# Substitutions in a minibinder against Streptomyces TraB

The target is the conjugal transfer protein TraB from Streptomyces.

Target sequence: MTEIALTSDQNNYRAVQRKLHIFTQAMDAASSELSVVVRRMYQHAKTVSATADQLGDADGDEKYVDLTNLVAQALTEAAVATARTRNAAMEAAEASKAARESHRNKYAALDDVRTTRTTKTPKPGFWAY

Starting minibinder: MKNLEKFLEAFEEVNRFVKRAGEKYEELEKLMKDNPDGGKPFDPLKPIYKQILEDFHLVNAVMFRTDEEAIDE

A model of the two together, with the target as the first chain:
Amino acid sequence: MTEIALTSDQNNYRAVQRKLHIFTQAMDAASSELSVVVRRMYQHAKTVSATADQLGDADGDEKYVDLTNLVAQALTEAAVATARTRNAAMEAAEASKAARESHRNKYAALDDVRTTRTTKTPKPGFWAY
Amino acid sequence: MKNLEKFLEAFEEVNRFVKRAGEKYEELEKLMKDNPDGGKPFDPLKPIYKQILEDFHLVNAVMFRTDEEAIDE
């Protein structure tokens, strides 16, 4: 058997590095996808509001104008909330990335085992940057 | 993690506002259905409502994915 057993500290180091990397990537992806939704929600709100204006200009029933404006308002509020969520995802990604770098700077020696000698392998997290 | 809680809290707020928009649109659609000639001004909104539902689905898909990845933290 050529299995090399990692120490408990080395396993813990790598597990933390991996979790912070995955979390950073997930929050970055969430932020990107939410940015698209924010833009589209604002565009929807603008179009709905313009429709309400057209109804009002055409002497349309005021109930239709009022309901159409309420839809526009709810979409604007949803866009604002989505933008807050996008910003929170960005902040979480930045914090997790910083935590990962700090964790590496403090504990990287735990990853230094006999099997890492003499090669200029990429640092932990190389592909995450 | 405080940043994760902030994210999930903000996401629930998105759900509430998107649901409210859908409810108001359904009220408008019902009212327009009782007035056949009044439904014409509503025609520009029909494709937008479908797009709003697709955007809502995307938001929920993001939530399910990040909830599974982040809660194990």

All structures and binding effects here are computed, not measured.

## Design 1: D to R at position 72

This substitution is predicted to be neutral for binding. Neither the starting binder nor the variant has a reliable placement on the target, so the starting sequence remains the parent.

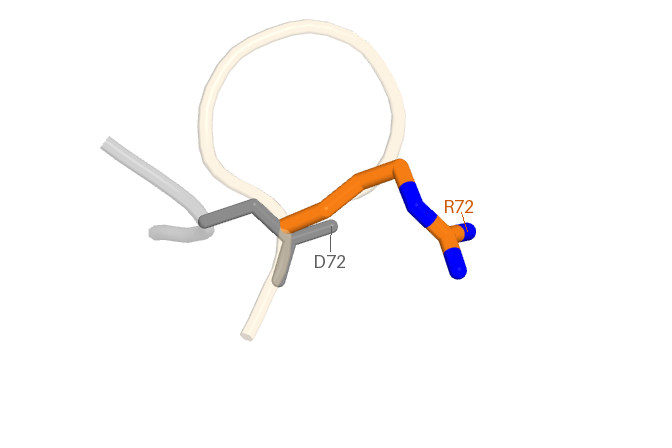
D to R at position 72, with no target residue near enough to draw; close-ups show old side chains in gray, new ones in orange and target residues in blue. Dashes in these pictures mark polar contacts in a single prediction; the text follows the consensus of the predictions, so the two can differ.

## Design 2: K to E at position 6, E to N at 73

With these substitutions, the target is expected to be held about equally tightly. There is still no dependable binding mode to interpret, and both are dropped.

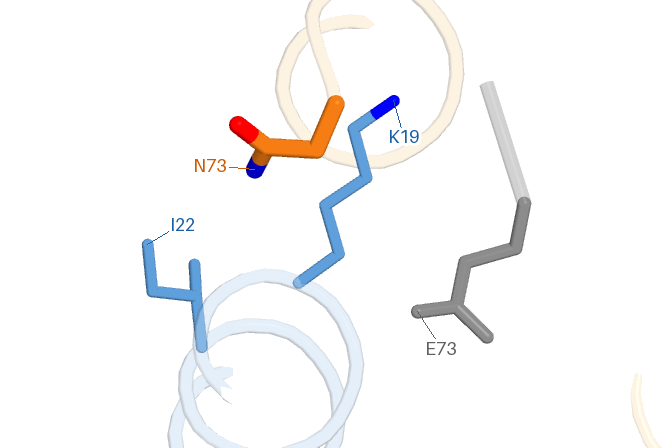
E to N at position 73 near target K19 and I22, with the old binder overlaid on the new pose.

## Design 3: V to I at position 18, G to L at 38, P to I at 41, E to L at 73

Versus the parent, this variant is predicted to be the stronger binder. A defined interface appears. Binder I18 meets target M41, L38 meets target Y64, I41 meets target L55, and L73 rests on target K19 and F23. Burying these nonpolar side chains plausibly anchors the binder, though no one substitution can take the credit. All four enter the parent.

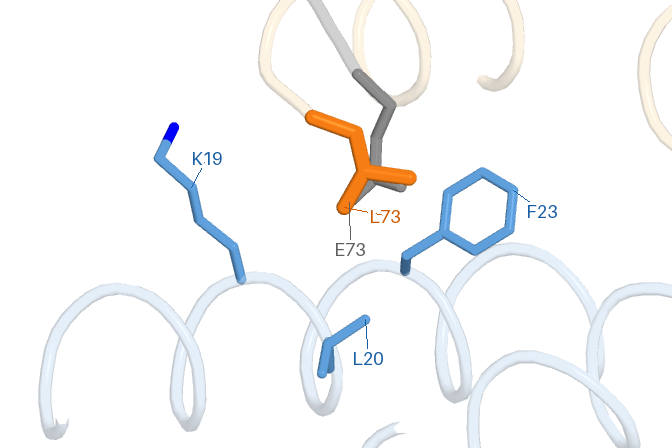
E to L at position 73, with target K19, L20 and F23.

## Design 4: F to L at position 17, R to Q at 20, L to F at 38, L to D at 45

This variant is modelled as about as effective a binder as the parent. The binder shifts: position 17 moves from target E77, A78 and A81 to R84 and T85, and position 38 from target Y64 to T68. Binder Q20 loses the salt bridge to target E77, and D45 leaves target V48 and T51. New contacts, including binder F42 with target V48, may compensate. The parent stays.

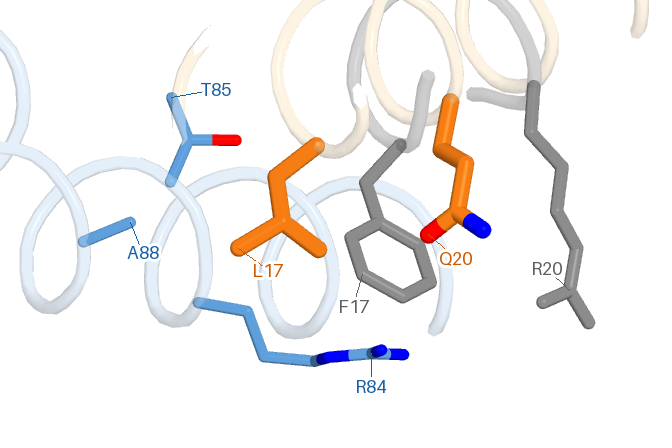
F to L at position 17 and R to Q at 20, with target R84, T85 and A88 and the old binder overlaid on the new pose.

## Design 5: V to W at position 14, A to W at 21, L to W at 28, L to D at 31

Predicted binding trails that of the parent, and the placement becomes uncertain. In the parent, binder V14 fits against target A81 and T82, A21 against target A74 and L75, and L28 and L31 against the target's Y64 to T68 stretch. Three tryptophans probably crowd this face, while aspartate removes a nonpolar contact. The set is discarded.

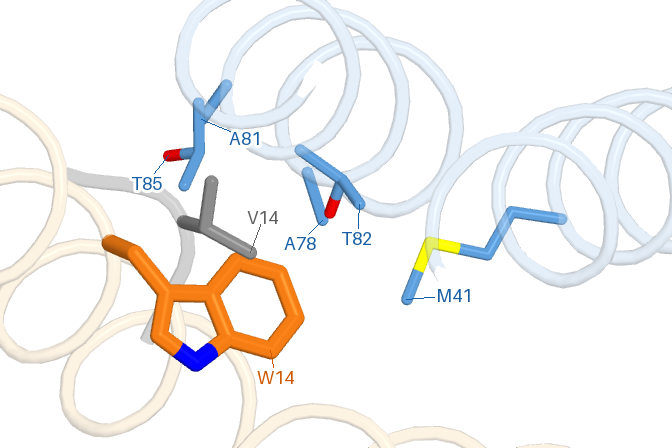
V to W at position 14, with target M41, A78, A81, T82 and T85.

## Design 6: D to E at position 55

The computed effect is strongly stabilizing for binding. Binder D55 touches target V37 and M41 and forms a salt bridge with R40. E55 gives up that bridge but lies along all three and hydrogen bonds to target H44. The extra methylene seems to let it cover nonpolar surface while reaching a polar partner. E55 joins the parent.

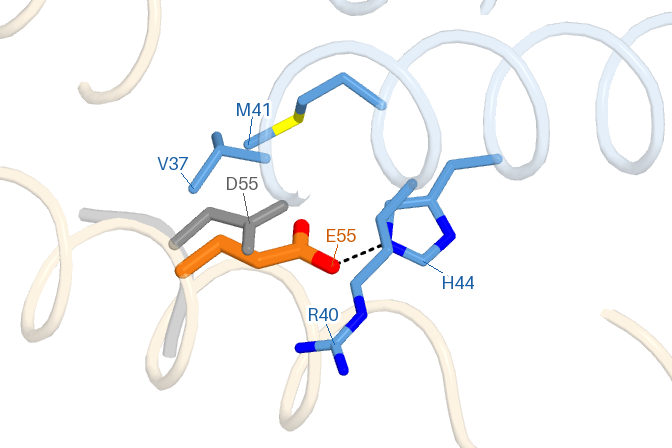
D to E at position 55, with target V37, R40, M41 and H44.

## Design 7: F to L at position 7, I to T at 48

Should this pair be adopted, the target is expected to be held far more weakly. No reliable placement survives. In the parent, binder F7 contacts target M27, T85, A88 and A89, and I48 contacts target H44 and T47. Both substitutions reduce nonpolar bulk, so either could be responsible. The parent is kept.

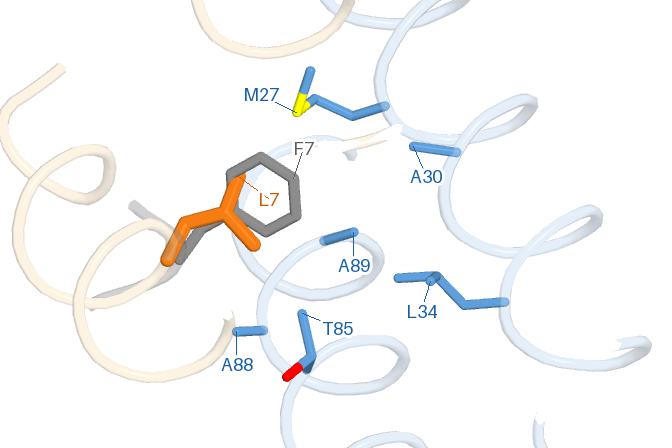
F to L at position 7, with target M27, A30, L34, T85, A88 and A89.

## Design 8: F to L at position 7, V to A at 14

Versus the parent, this is the stronger binder in the prediction. Binder L7 keeps only target A88 and A89, while A14 retains V14's contact with target A81. The backbone of binder A10 gains a hydrogen bond to target T85, suggesting that smaller side chains let the first helix settle closer. Since L7 is tolerated here, suspicion in design 7 falls on T48. Both substitutions are carried forward.

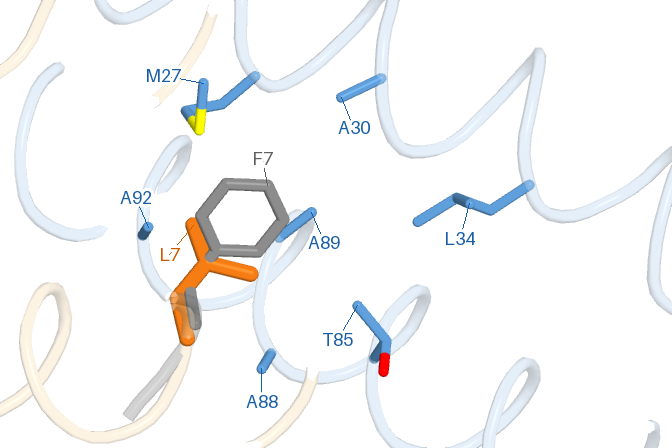
F to L at position 7, with target M27, L34, T85, A88 and A89.

## Design 9: A to Y at position 10

As a variant of the parent, this is predicted to bind about equally well. Binder Y10 preserves the backbone hydrogen bond and packing with target T85 and adds target A88. The ring apparently has room but contributes little, so A10 stays.

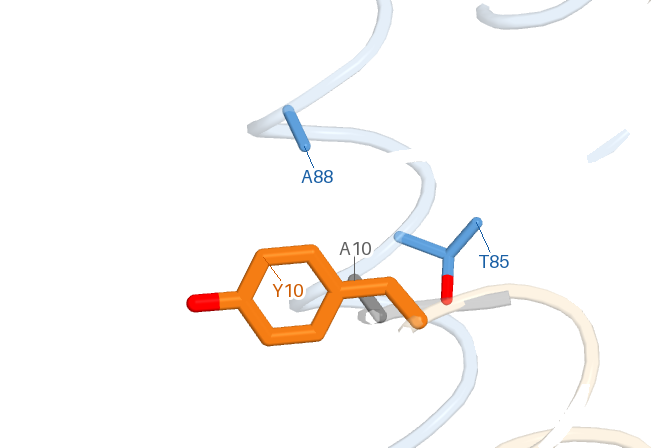
A to Y at position 10, with target T85 and A88.

## Design 10: A to D at position 14, I to R at 52

Modelled binding falls short of the parent's. Binder D14 keeps target A81 and adds hydrogen bonds to target T82 and T85, while R52 contacts target L75 as I52 does. The new bonds may not repay the cost of stripping water from two charged groups. Neither substitution is kept.

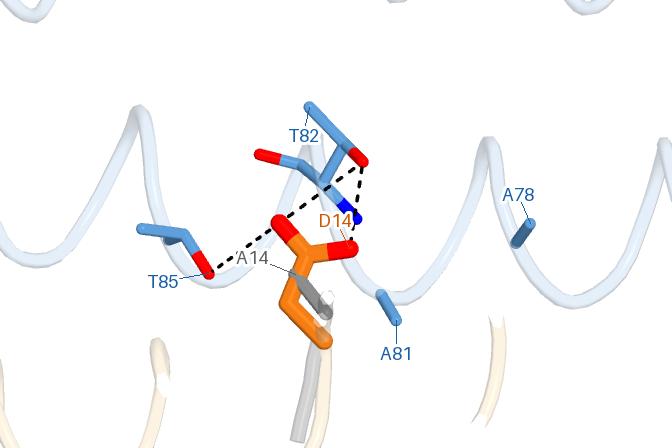
A to D at position 14, with target A78, A81, T82 and T85.

## Design 11: P to Y at position 44

This change is predicted to be strongly destabilizing for binding. Binder P44 only grazes target T47, and Y44 finds no lasting partner. Elsewhere, contacts with target T51, L70 and V71 disappear. Proline may help shape the binder's second helix, but the local contacts do not explain so large a loss. P44 stays.

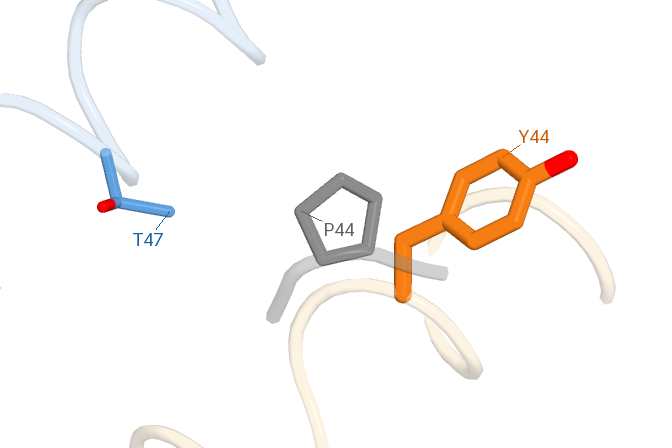
P to Y at position 44, with target T47.

## Design 12: Q to E at position 51, L to Y at 58

With this pair, the binder is expected to hold the target much more weakly. Binder Q51 lies against target H44 and L58 against target V37, and neither replacement maintains contact. The carboxylate may favor solvent, and tyrosine may be too large for leucine's place. The parent is unchanged.

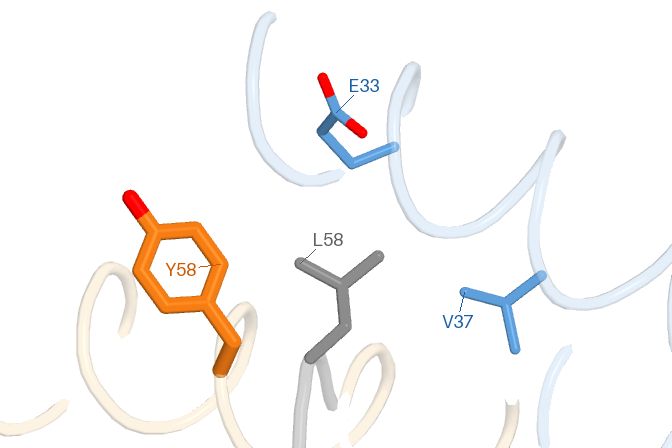
L to Y at position 58, with target E33 and V37.

## Design 13: L to E at position 7, A to G at 10, F to L at 42, R to E at 65

Versus the parent, this is predicted to be by far the weaker binder, with no dependable placement. Binder E7 puts charge where leucine meets target A88 and A89, and E65 replaces a salt bridge to target E33 with likely repulsion. Glycine may loosen the helix beside target T85, and L42 offers target T51 and L55 less surface. Any of these could contribute, and all are dropped.

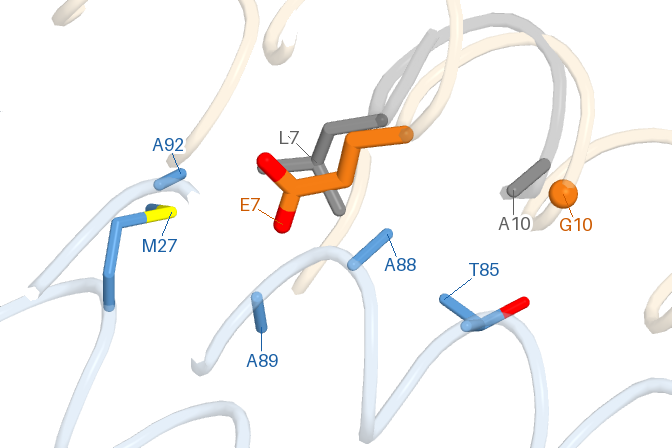
L to E at position 7 and A to G at 10, with target M27, T85, A88, A89 and A92.

## Design 14: Q to K at position 51, E to A at 69

This variant is modelled as a stronger binder than the parent. Binder K51 keeps the contact with target H44, and A69 keeps target F23 but loses A26. Binder E55 regains a salt bridge to target R40, and I48 and V62 reach target V48 and L34. Removing a charge beside target F23 may help, although neither substitution is tested alone. Both enter the parent.

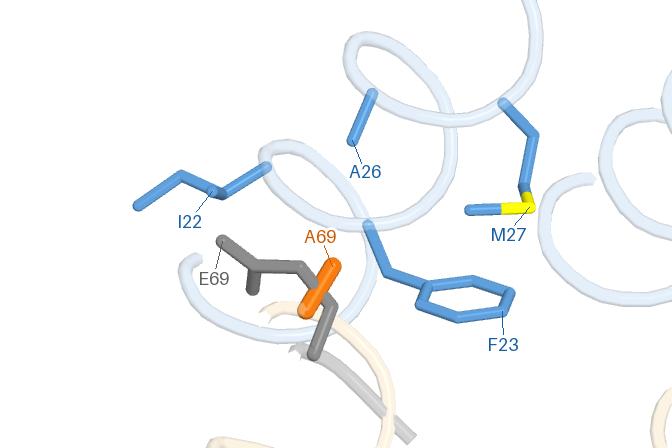
E to A at position 69, with target I22, F23, A26 and M27.

## Design 15: I to T at position 48, L to K at 58

Predicted binding lags far behind the parent's. Binder T48 keeps target H44 and T47 but loses V48. Binder K58 still touches target V37 but brings positive charge near target R40, and binder E55 loses its hydrogen bond to target H44. Poorer packing and repulsion probably combine, and the parent stands.

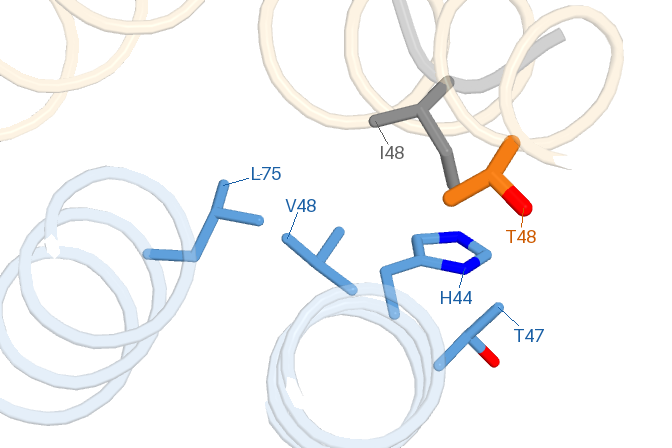
I to T at position 48, with target H44, T47, V48 and L75.

## Design 16: A to D at position 21, Y to R at 25, E to D at 55, A to R at 70

The computed effect is strongly destabilizing for binding. Binder D21 hydrogen bonds to the backbone of target L75 but sets a charge against A74 and L75. Binder R25 largely gives up tyrosine's contact with target V71, and position 70 only brushes target F23 either way. Binder D55 keeps its polar bonds but loses target M41. Design 6 suggests that shortening this side chain accounts for part of the loss. None is retained.

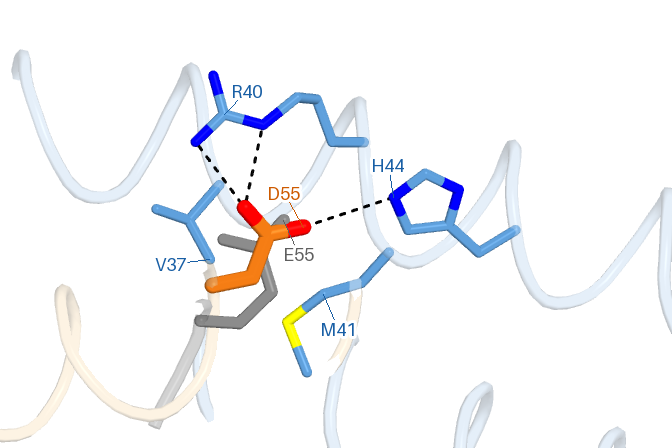
E to D at position 55, with target V37, R40, M41 and H44.

## Design 17: I to T at position 48, I to V at 52

Should these be adopted, the target is expected to be held far more weakly. Binder T48 loses target T47 and V48, keeping only H44, while V52 retains target L75 and adds H44. All three designs containing T48 fare much worse, which points to a need for isoleucine's nonpolar bulk, though each includes a second substitution. The parent stays.

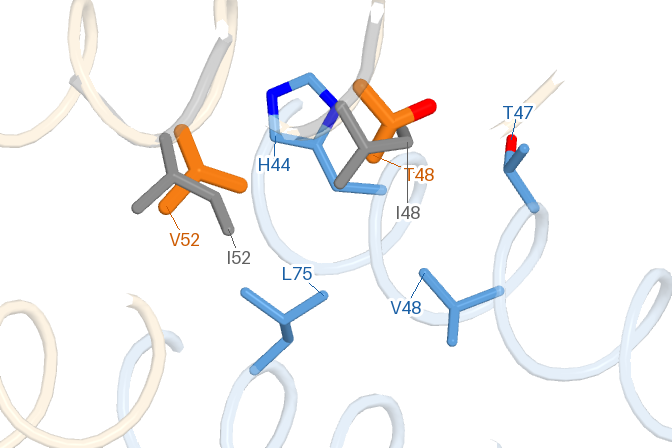
I to T at position 48 and I to V at 52, with target H44, T47, V48 and L75.

## The best design and what the predictions favor

Design 14 is the best overall, with a confidently modelled interface and far stronger predicted binding than the start. It accumulates the substitutions of designs 3, 6, 8 and 14.

Final sequence: MKNLEKLLEAFEEANRFIKRAGEKYEELEKLMKDNPDLGKIFDPLKPIYKKILEEFHLVNAVMFRTDEAAIDL

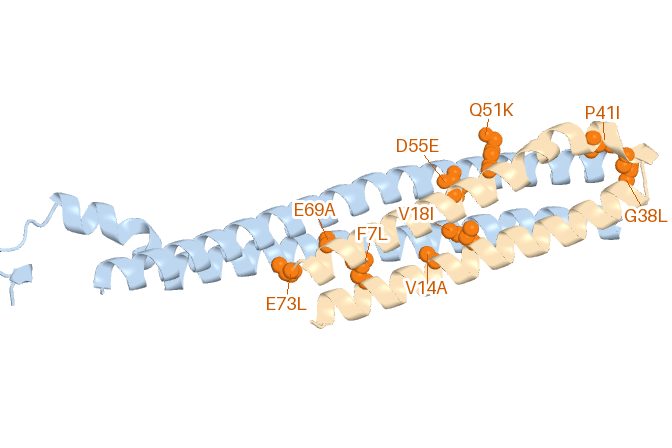
The final complex, with the target in pale blue, the binder in pale orange and side chains that differ from the start as orange spheres.

The predictions favor two binder helices with long, mostly nonpolar faces. On the first, L7 meets target A88 and A89, small residues at 14 and 21 face target A81 and A74, and Y25, L28 and L31 cover the target from Y64 to V71. On the second, they favor hydrophobic side chains at 38 and 41 for target Y64 and L55, isoleucine at 48 for target H44, T47 and V48, and leucine at 58 for target V37. Binder A69 and L73 cover target F23.

Charge is favored where it has a partner. The clearest single gain is glutamate at binder position 55, beside target R40 and H44. Binder K6, E13 and R65 pair with target E91, R84 and E33.

The predictions argue against replacing P44 with tyrosine. Less directly, because these changes come in groups, they disfavor threonine at 48, tryptophans crowded along the first helix, charges at nonpolar contacts such as 7, 14, 21 and 52, and like charges facing target E33 or R40.